Q: The target is an alpha-amylase/branching enzyme C-terminal all beta domain-containing protein.

Target sequence: MICVYNQAFVSARHEGDKVIVFERANVIFVFNFHPTNSYNDYRVAVTSPGKYKIKLDTDEVQFGGHGRLDHNTEFFTEAVPFNDRPHSMMVYLPCRTALVLANEEIDYCY

Starting minibinder: QKQKVYAKAKRVGDVINISFKINGDPKDDKGWIKVNFPLGKENPEILSVKFDEKTNELIIKLQ

Co-folded model of the target and the binder:
Amino acid sequence: MICVYNQAFVSARHEGDKVIVFERANVIFVFNFHPTNSYNDYRVAVTSPGKYKIKLDTDEVQFGGHGRLDHNTEFFTEAVPFNDRPHSMMVYLPCRTALVLANEEIDYCY
Amino acid sequence: QKQKVYAKAKRVGDVINISFKINGDPKDDKGWIKVNFPLGKENPEILSVKFDEKTNELIIKLQ
Repeated sequence: MICVYNQAFVSARHEGDKVIVFERANVIFVFNFHPTNSYNDYRVAVTSPGKYKIKLDTDEVQFGGHGRLDHNTEFFTEAVPFNDRPHSMMVYLPCRTALVLANEEIDYCY
Repeated sequence: QKQKVYAKAKRVGDVINISFKINGDPKDDKGWIKVNFPLGKENPEILSVKFDEKTNELIIKLQ
């Protein structure tokens, strides 16, 4: 059993990229505030390794977005340390978009 | 046991209200973490990012 601590971390704040990454337990929030720059392979620090799926995507047309993301895409972490976390994963991050990614395959302890 | 994540959003003008919850009952109004994602800035600057444990909110301020 792998226990995931229920703590909140701002794992990245990139002024130049206009990106914020926030982690809570098995959930990663990635915010791109840039009005025009999209990032094909943005590295995101992750504490809990495994497979992450899109739970929310503000680029969907219902939210005024452009539908640039394929929700069948799965994101796999690598054992590549980044921003003081032991793992990371590469994500496609459209401009003016927020993503909520989750690893629902991790056992959680309270 | 595997962790179920519930997420929802609503756009109000140039702001998207985002909520998420890990486990529990999605019909219960308690336990949601909330963040507002502002969209309208042409040259946004990140002023601050803080998580408020009392209100369970991620607060992002842009200039």

A: Every structure and binding outcome here is computed, and none is measured.

Q: The first trial makes the binder mutations L47H+L58I. Which binds more strongly, this variant or the starting template?

A: Neither; they look equivalent in the predictions. Binder position 47 hydrogen-bonds to target R13 through its backbone, which histidine does equally well. In strand 5, I58 stays against target F22 and trades F31 for F29, keeping a hydrophobic side chain among aromatic rings.

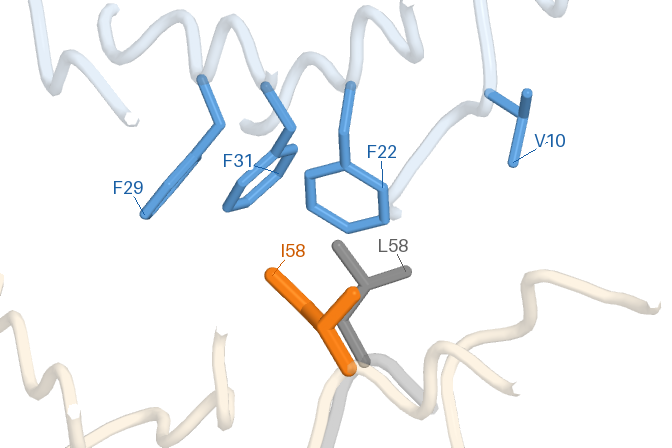
L58I beside target F22, F29 and F31, with the old side chain gray, the new one orange and target residues blue. In every panel, a dashed line is a polar contact in that particular model; the discussion ignores those that don't recur across predictions.

Q: Is L39Y+F51Y an improvement or a regression?

A: Neither; predicted binding is on par. In strand 4, Y51 keeps a ring against target A8 and F22 and adds packing and a hydrogen bond with R24. Loop residue 39 lets go of target R96, which forms a salt bridge with binder E42 instead. Gains and losses may cancel.

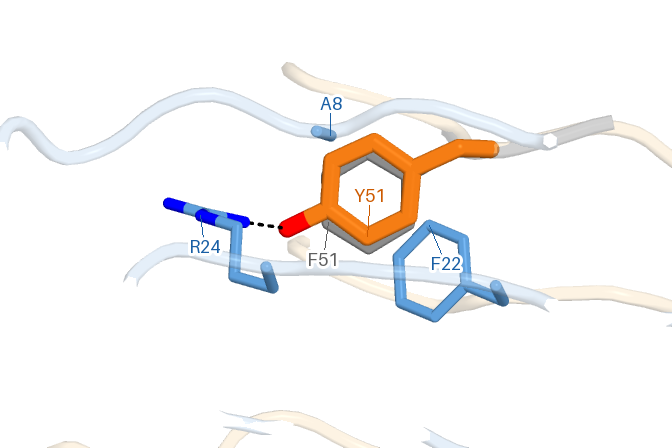
F51Y with target A8, F22 and R24.

Q: After I18L+I22L, does binding go down?

A: No, it is predicted to stay level. Both mutations reshape hydrophobic side chains in strand 2. L18 still rests on target L56, while L22 leaves target V27 and only grazes A25.

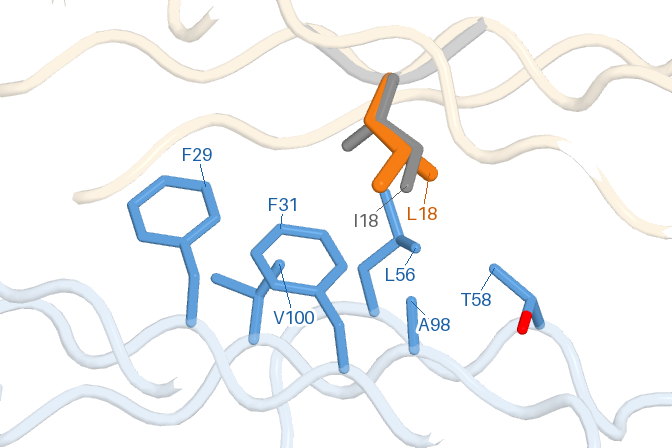
I18L among target F29, F31, L56 and V100.

Q: Is Q1S+E45K an improvement over the template?

A: Yes, a predicted improvement, and it becomes the template. S1 keeps the backbone hydrogen bonds to target D107 and Y108. In strand 4, K45 brushes target E15 and K18, and neighbouring I46 gains packing on E15. Lysine may suit that acidic residue, but the contacts explain little, and neither mutation is tested alone.

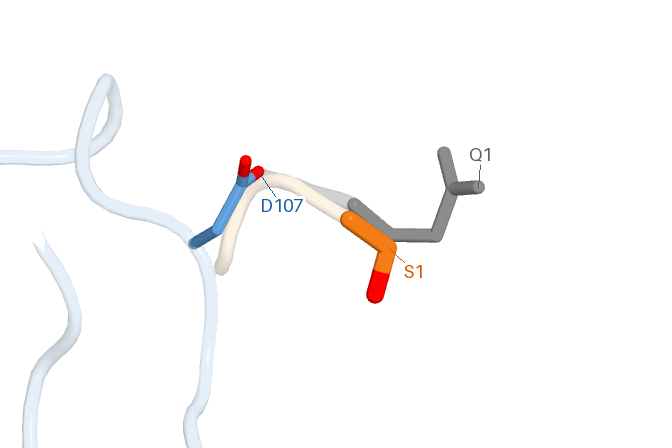
Q1S beside target D107.

Q: Is K10L+F37S affinity-enhancing, affinity-reducing or affinity-neutral?

A: Strongly affinity-reducing, by prediction. F37, in strand 3, fills a site formed by target F31, N32, F33, R96, T97 and A98. Small, polar serine reaches only F31, and binder L39 loses its backbone bond to R96. That is the likelier cause, since K10 hardly touches the target to begin with.

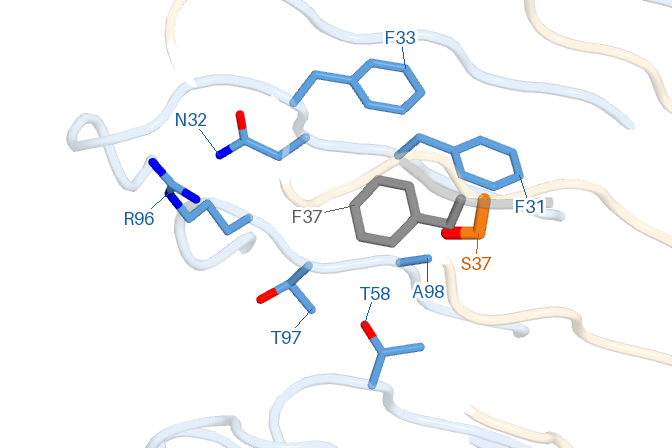
F37S with target F31, F33, R96 and A98.

Q: Rank I22V+F37M against the template: which binds more strongly?

A: Neither; they are predicted to be equivalent. Methionine, long and hydrophobic, keeps the ring's target contacts except N32, so it seems a workable substitute. The shorter V22 shifts from target V27 to A25.

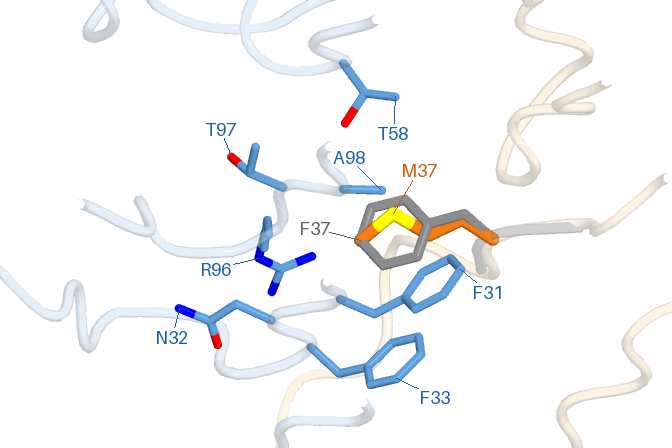
F37M with target F31, N32, F33 and R96.

Q: Is V35W+F51L an improvement or a regression?

A: A large predicted regression. In strand 3, V35 sits on target F29 and F31, whereas tryptophan lies on F31 and F33. L51 keeps target A8 and F22 but loses R24. Too much bulk at 35, the missing ring at 51, or both could be responsible.

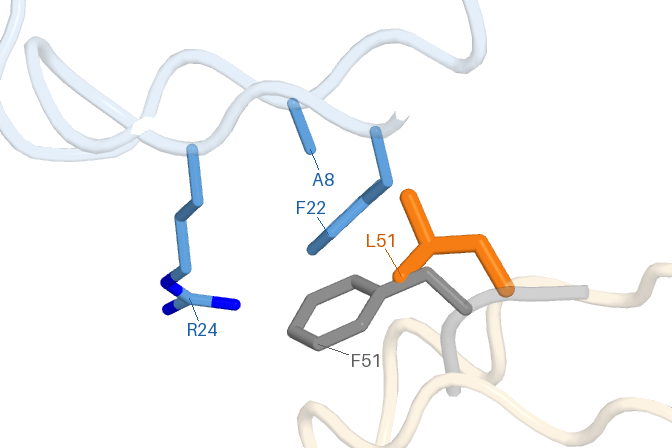
F51L beside target A8, F22 and R24.

Q: Does binding go down after I18F+L39E?

A: Yes, predicted binding falls sharply. The larger F18 leaves target L56 for T58, suggesting that a ring fits poorly where isoleucine sits. E39 loses the backbone bond to target R96 and, despite its opposite charge, forms no salt bridge. Binder S1 and V5 also lose backbone bonds.

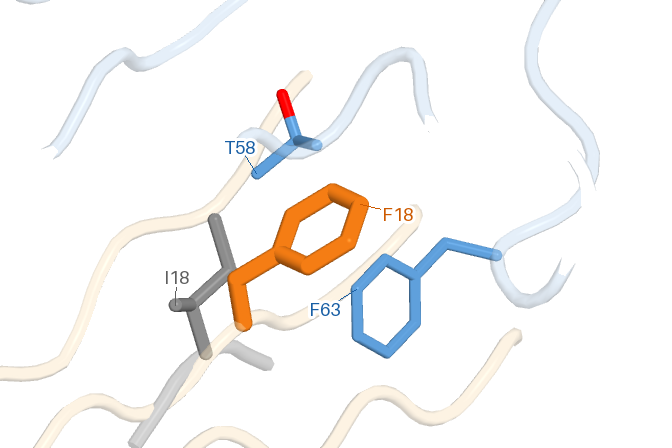
I18F near target T58 and F63, with the old binder laid onto the new pose.

Q: Does F37M+I60Y improve on the template?

A: No, it is a predicted step backward. Both positions lose contact with target F31, although Y60, in strand 5, keeps I20 and F33. Since M37 is tolerated alongside I22V, suspicion falls on the bulkier, more polar tyrosine in this hydrophobic patch, or on the combination.

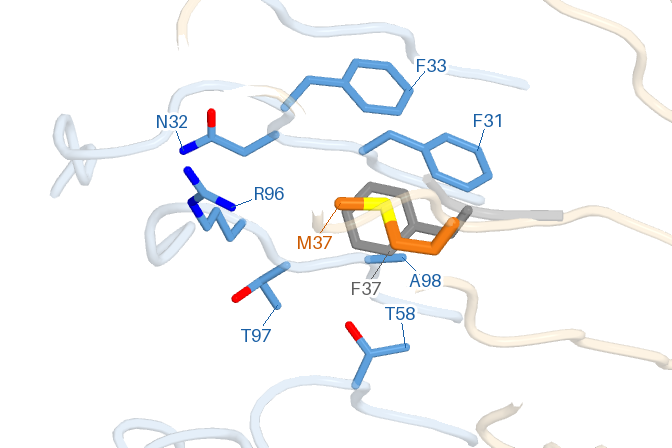
F37M among target F31, F33, T97 and A98.

Q: How would you categorise the effect of K2P+Q3A on affinity?

A: Neutral, as modelled. In the N-terminal loop, P2 gives up packing on target E105, and A3 keeps target Y108 but loses N26. Binder V5 also loses backbone bonds to target K55 and E104, so these contacts appear dispensable.

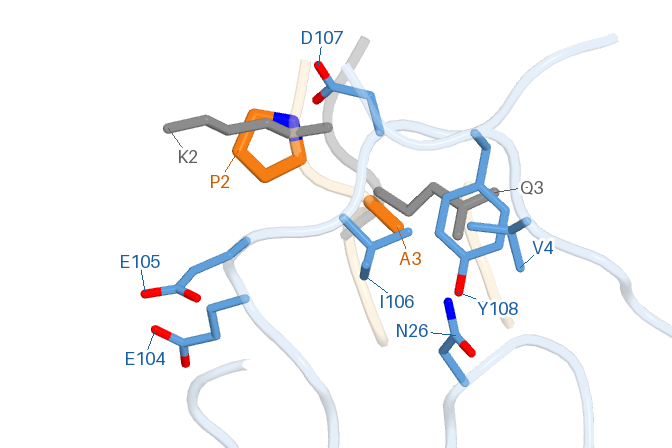
K2P+Q3A with target N26, E105 and Y108.

Q: Which binds more strongly, K2A+L47K or the template?

A: Neither; the predictions put them level. A2 only skims target E105, where lysine packs. K47 retains the backbone bond to target R13, again suggesting that the main chain matters more than the side chain there.

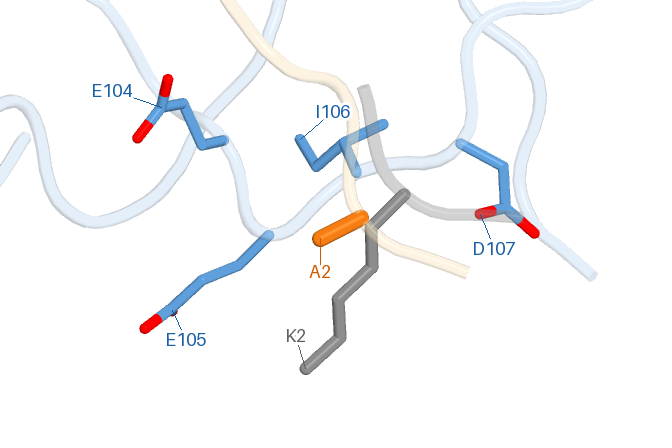
K2A near target E104 and E105.

Q: For binding, is S1W+I18T an improvement or a regression?

A: A severe regression in the predictions. W1 loses the backbone bonds to target D107 and Y108. T18 still touches target L56 but brings a hydroxyl to a hydrophobic surface, and binder F20 shifts from target R24 and V27 to L56 and V100. Either mutation could contribute.

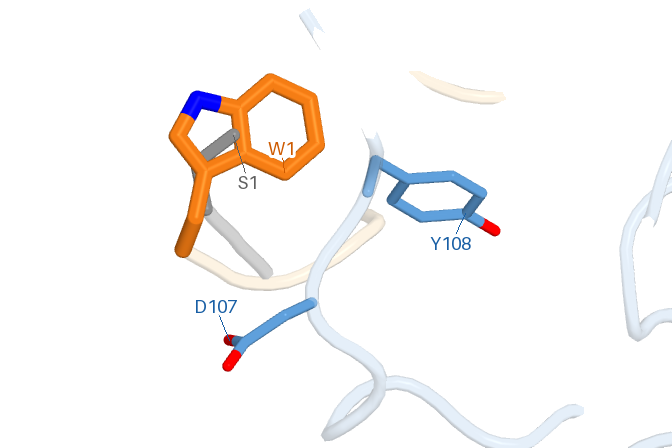
S1W beside target D107 and Y108.

Q: Does F37T+L62I bring binding down?

A: No, it is expected to stay level. T37 touches only target F31, as serine does, and I62 stays on target F33. However, binder L39 gains packing on target F33 and T97, and binder G40 gains a backbone bond to R96. This loop may compensate for the missing ring.

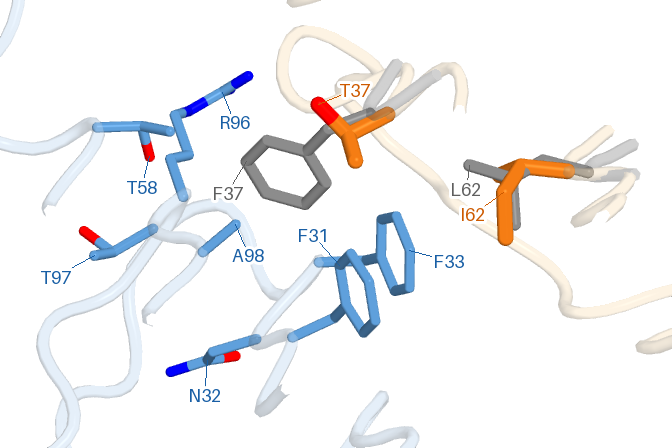
F37T+L62I with target F31, F33, R96 and T97.

Q: Is F37D+I46Y an improvement over the template?

A: No, it is predicted to be a long step backward, and its pose is too uncertain to read contacts from. In the template, I46 packs on target R13, E15, K18 and I20, with backbone bonds to R13 and E15. Tyrosine might disturb that fit, and aspartate might bury a charge beside target F31 and F33.

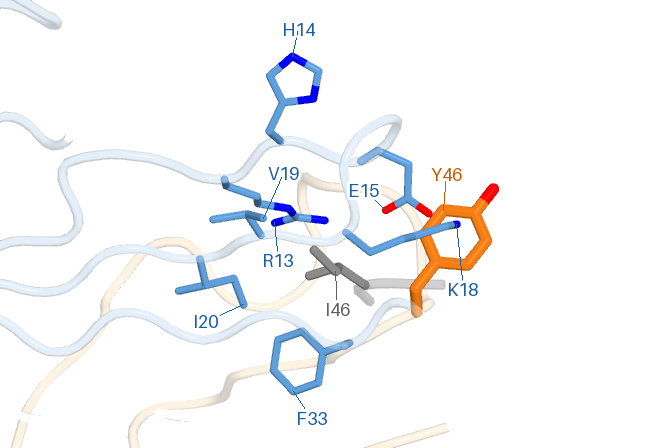
I46Y near target R13, E15, K18 and I20, with the variant laid onto the template's pose.

Q: Does I16Y+G40E enhance affinity, reduce it or leave it unchanged?

A: Computed affinity is about unchanged. Y16, in strand 2, packs on target T58 and F63 and hydrogen-bonds to their backbones. E40 gains a backbone bond to target R96 as binder K41 loses one. Some packing is lost elsewhere, perhaps offsetting the additions.

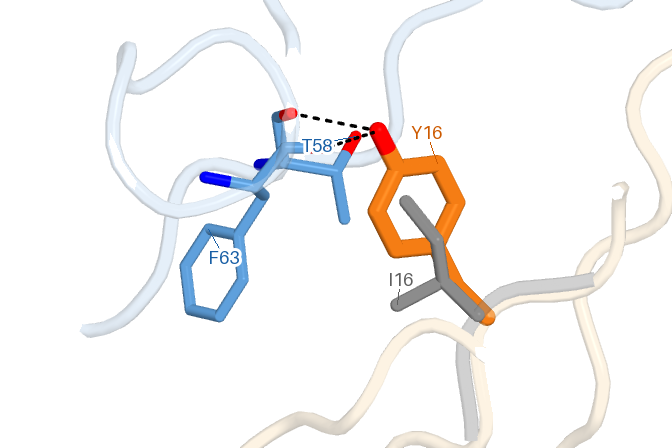
I16Y beside target T58 and F63.

Q: How does R11P+N56D rank against the template?

A: The template is predicted to bind more strongly. D56 gains a salt bridge with target R24, but P11 replaces a hydrogen bond to the backbone of target F63 with simple packing. Proline lacks a backbone NH and may also distort strand 1.

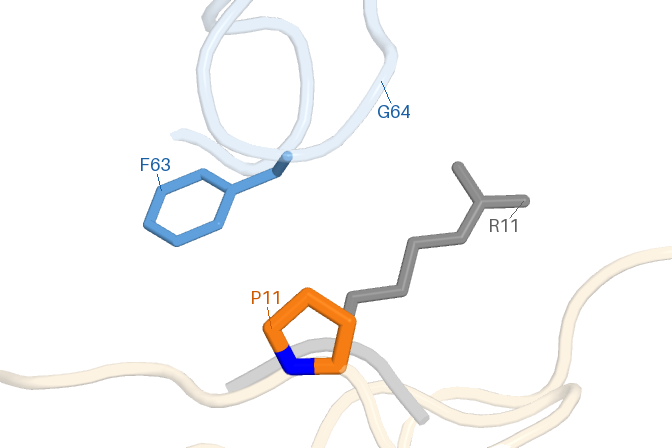
R11P with target F63 and G64.

Q: Is F37N+E42W an improvement or a regression?

A: A major predicted regression. Polar N37 makes only glancing contact with the site that phenylalanine fills. W42, in a loop, gains packing on target P35, while binder S1 and V5 lose backbone bonds. The vacated site is a plausible cause, though it is not isolated.

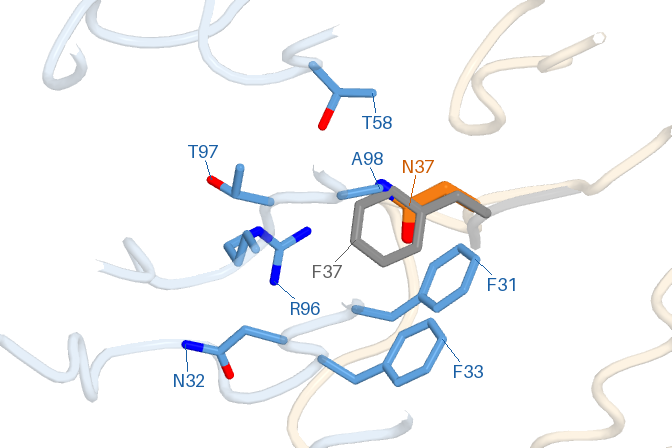
F37N among target F31, F33, T58 and A98.

Q: After K4G+F20V, does binding go down?

A: No, predicted binding goes up, and this becomes the template. G4 removes a positive charge near target K55. In strand 2, the smaller V20 keeps target F29 and exchanges R24 and V27 for V100, while binder V5 and I22 gain packing on target Y108. Less repulsion and a closer fit may both help, although I18L+I22L also separates those charges without a gain.

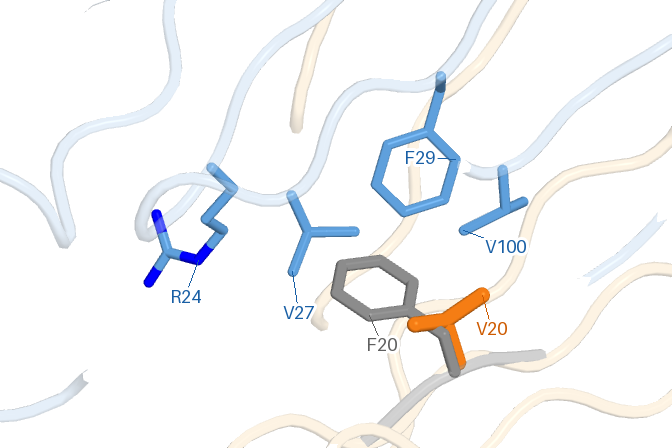
F20V with target R24, V27, F29 and V100.

Q: Is R11K+I33L an improvement over this template?

A: No, it is predicted to be on par. K11 packs on target F63 in place of arginine's hydrogen bond, which suggests that bond is not essential. In strand 3, the similarly hydrophobic L33 preserves packing on target R24 and F29.

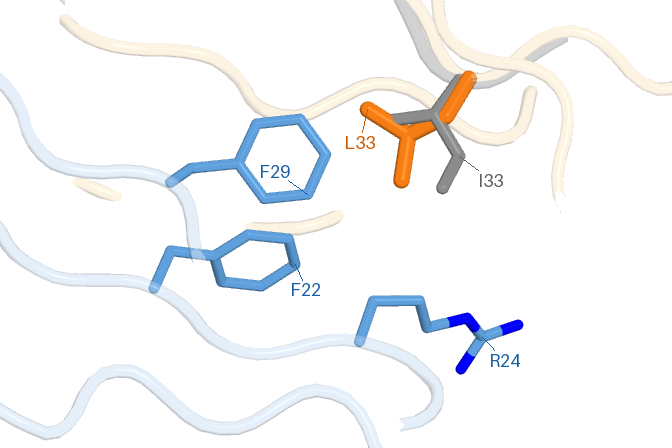
I33L beside target F22, R24 and F29.

Q: Which design is best overall?

A: The one carrying Q1S+K4G+F20V+E45K, which has a confidently modelled interface and is predicted to bind far better than the start.

Final sequence: SKQGVYAKAKRVGDVINISVKINGDPKDDKGWIKVNFPLGKENPKILSVKFDEKTNELIIKLQ

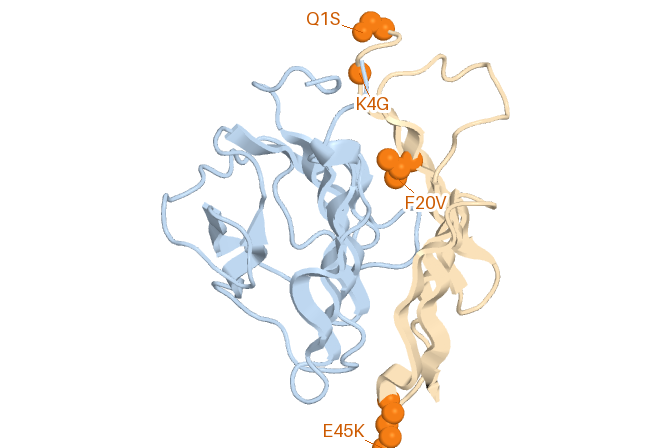
The final complex, with the target pale blue, the binder pale orange and side chains that differ from the start as orange spheres.

Q: What does this target want from a binder?

A: The predictions favor strands that present a broad, closely fitted hydrophobic face. Binder V5, I18, V20 and I22 cover target V27, F29, L56 and V100. Binder V35, F37, F51, L58 and I60 cover the aromatic patch around target F22, F31 and F33. Backbone hydrogen bonds secure the edges, from binder 46 and 47 to target R13 and from the loop at 39 to 41 to target R96.

Position 18 accepts isoleucine or leucine, and 51 phenylalanine or tyrosine. Valine at 20 is favored together with glycine at 4, as is serine at 1 with lysine at 45. Position 37 suits phenylalanine and can take methionine, while threonine holds level in a variant with extra loop contacts. Positions 2 and 47 are permissive.

The predictions disfavor variants with serine, asparagine or aspartate at 37, aromatic rings at 18, 35, 46 or 60, threonine at 18, leucine at 51, or proline at 11. Each of these comes paired with another mutation, so its individual share of the loss remains an inference.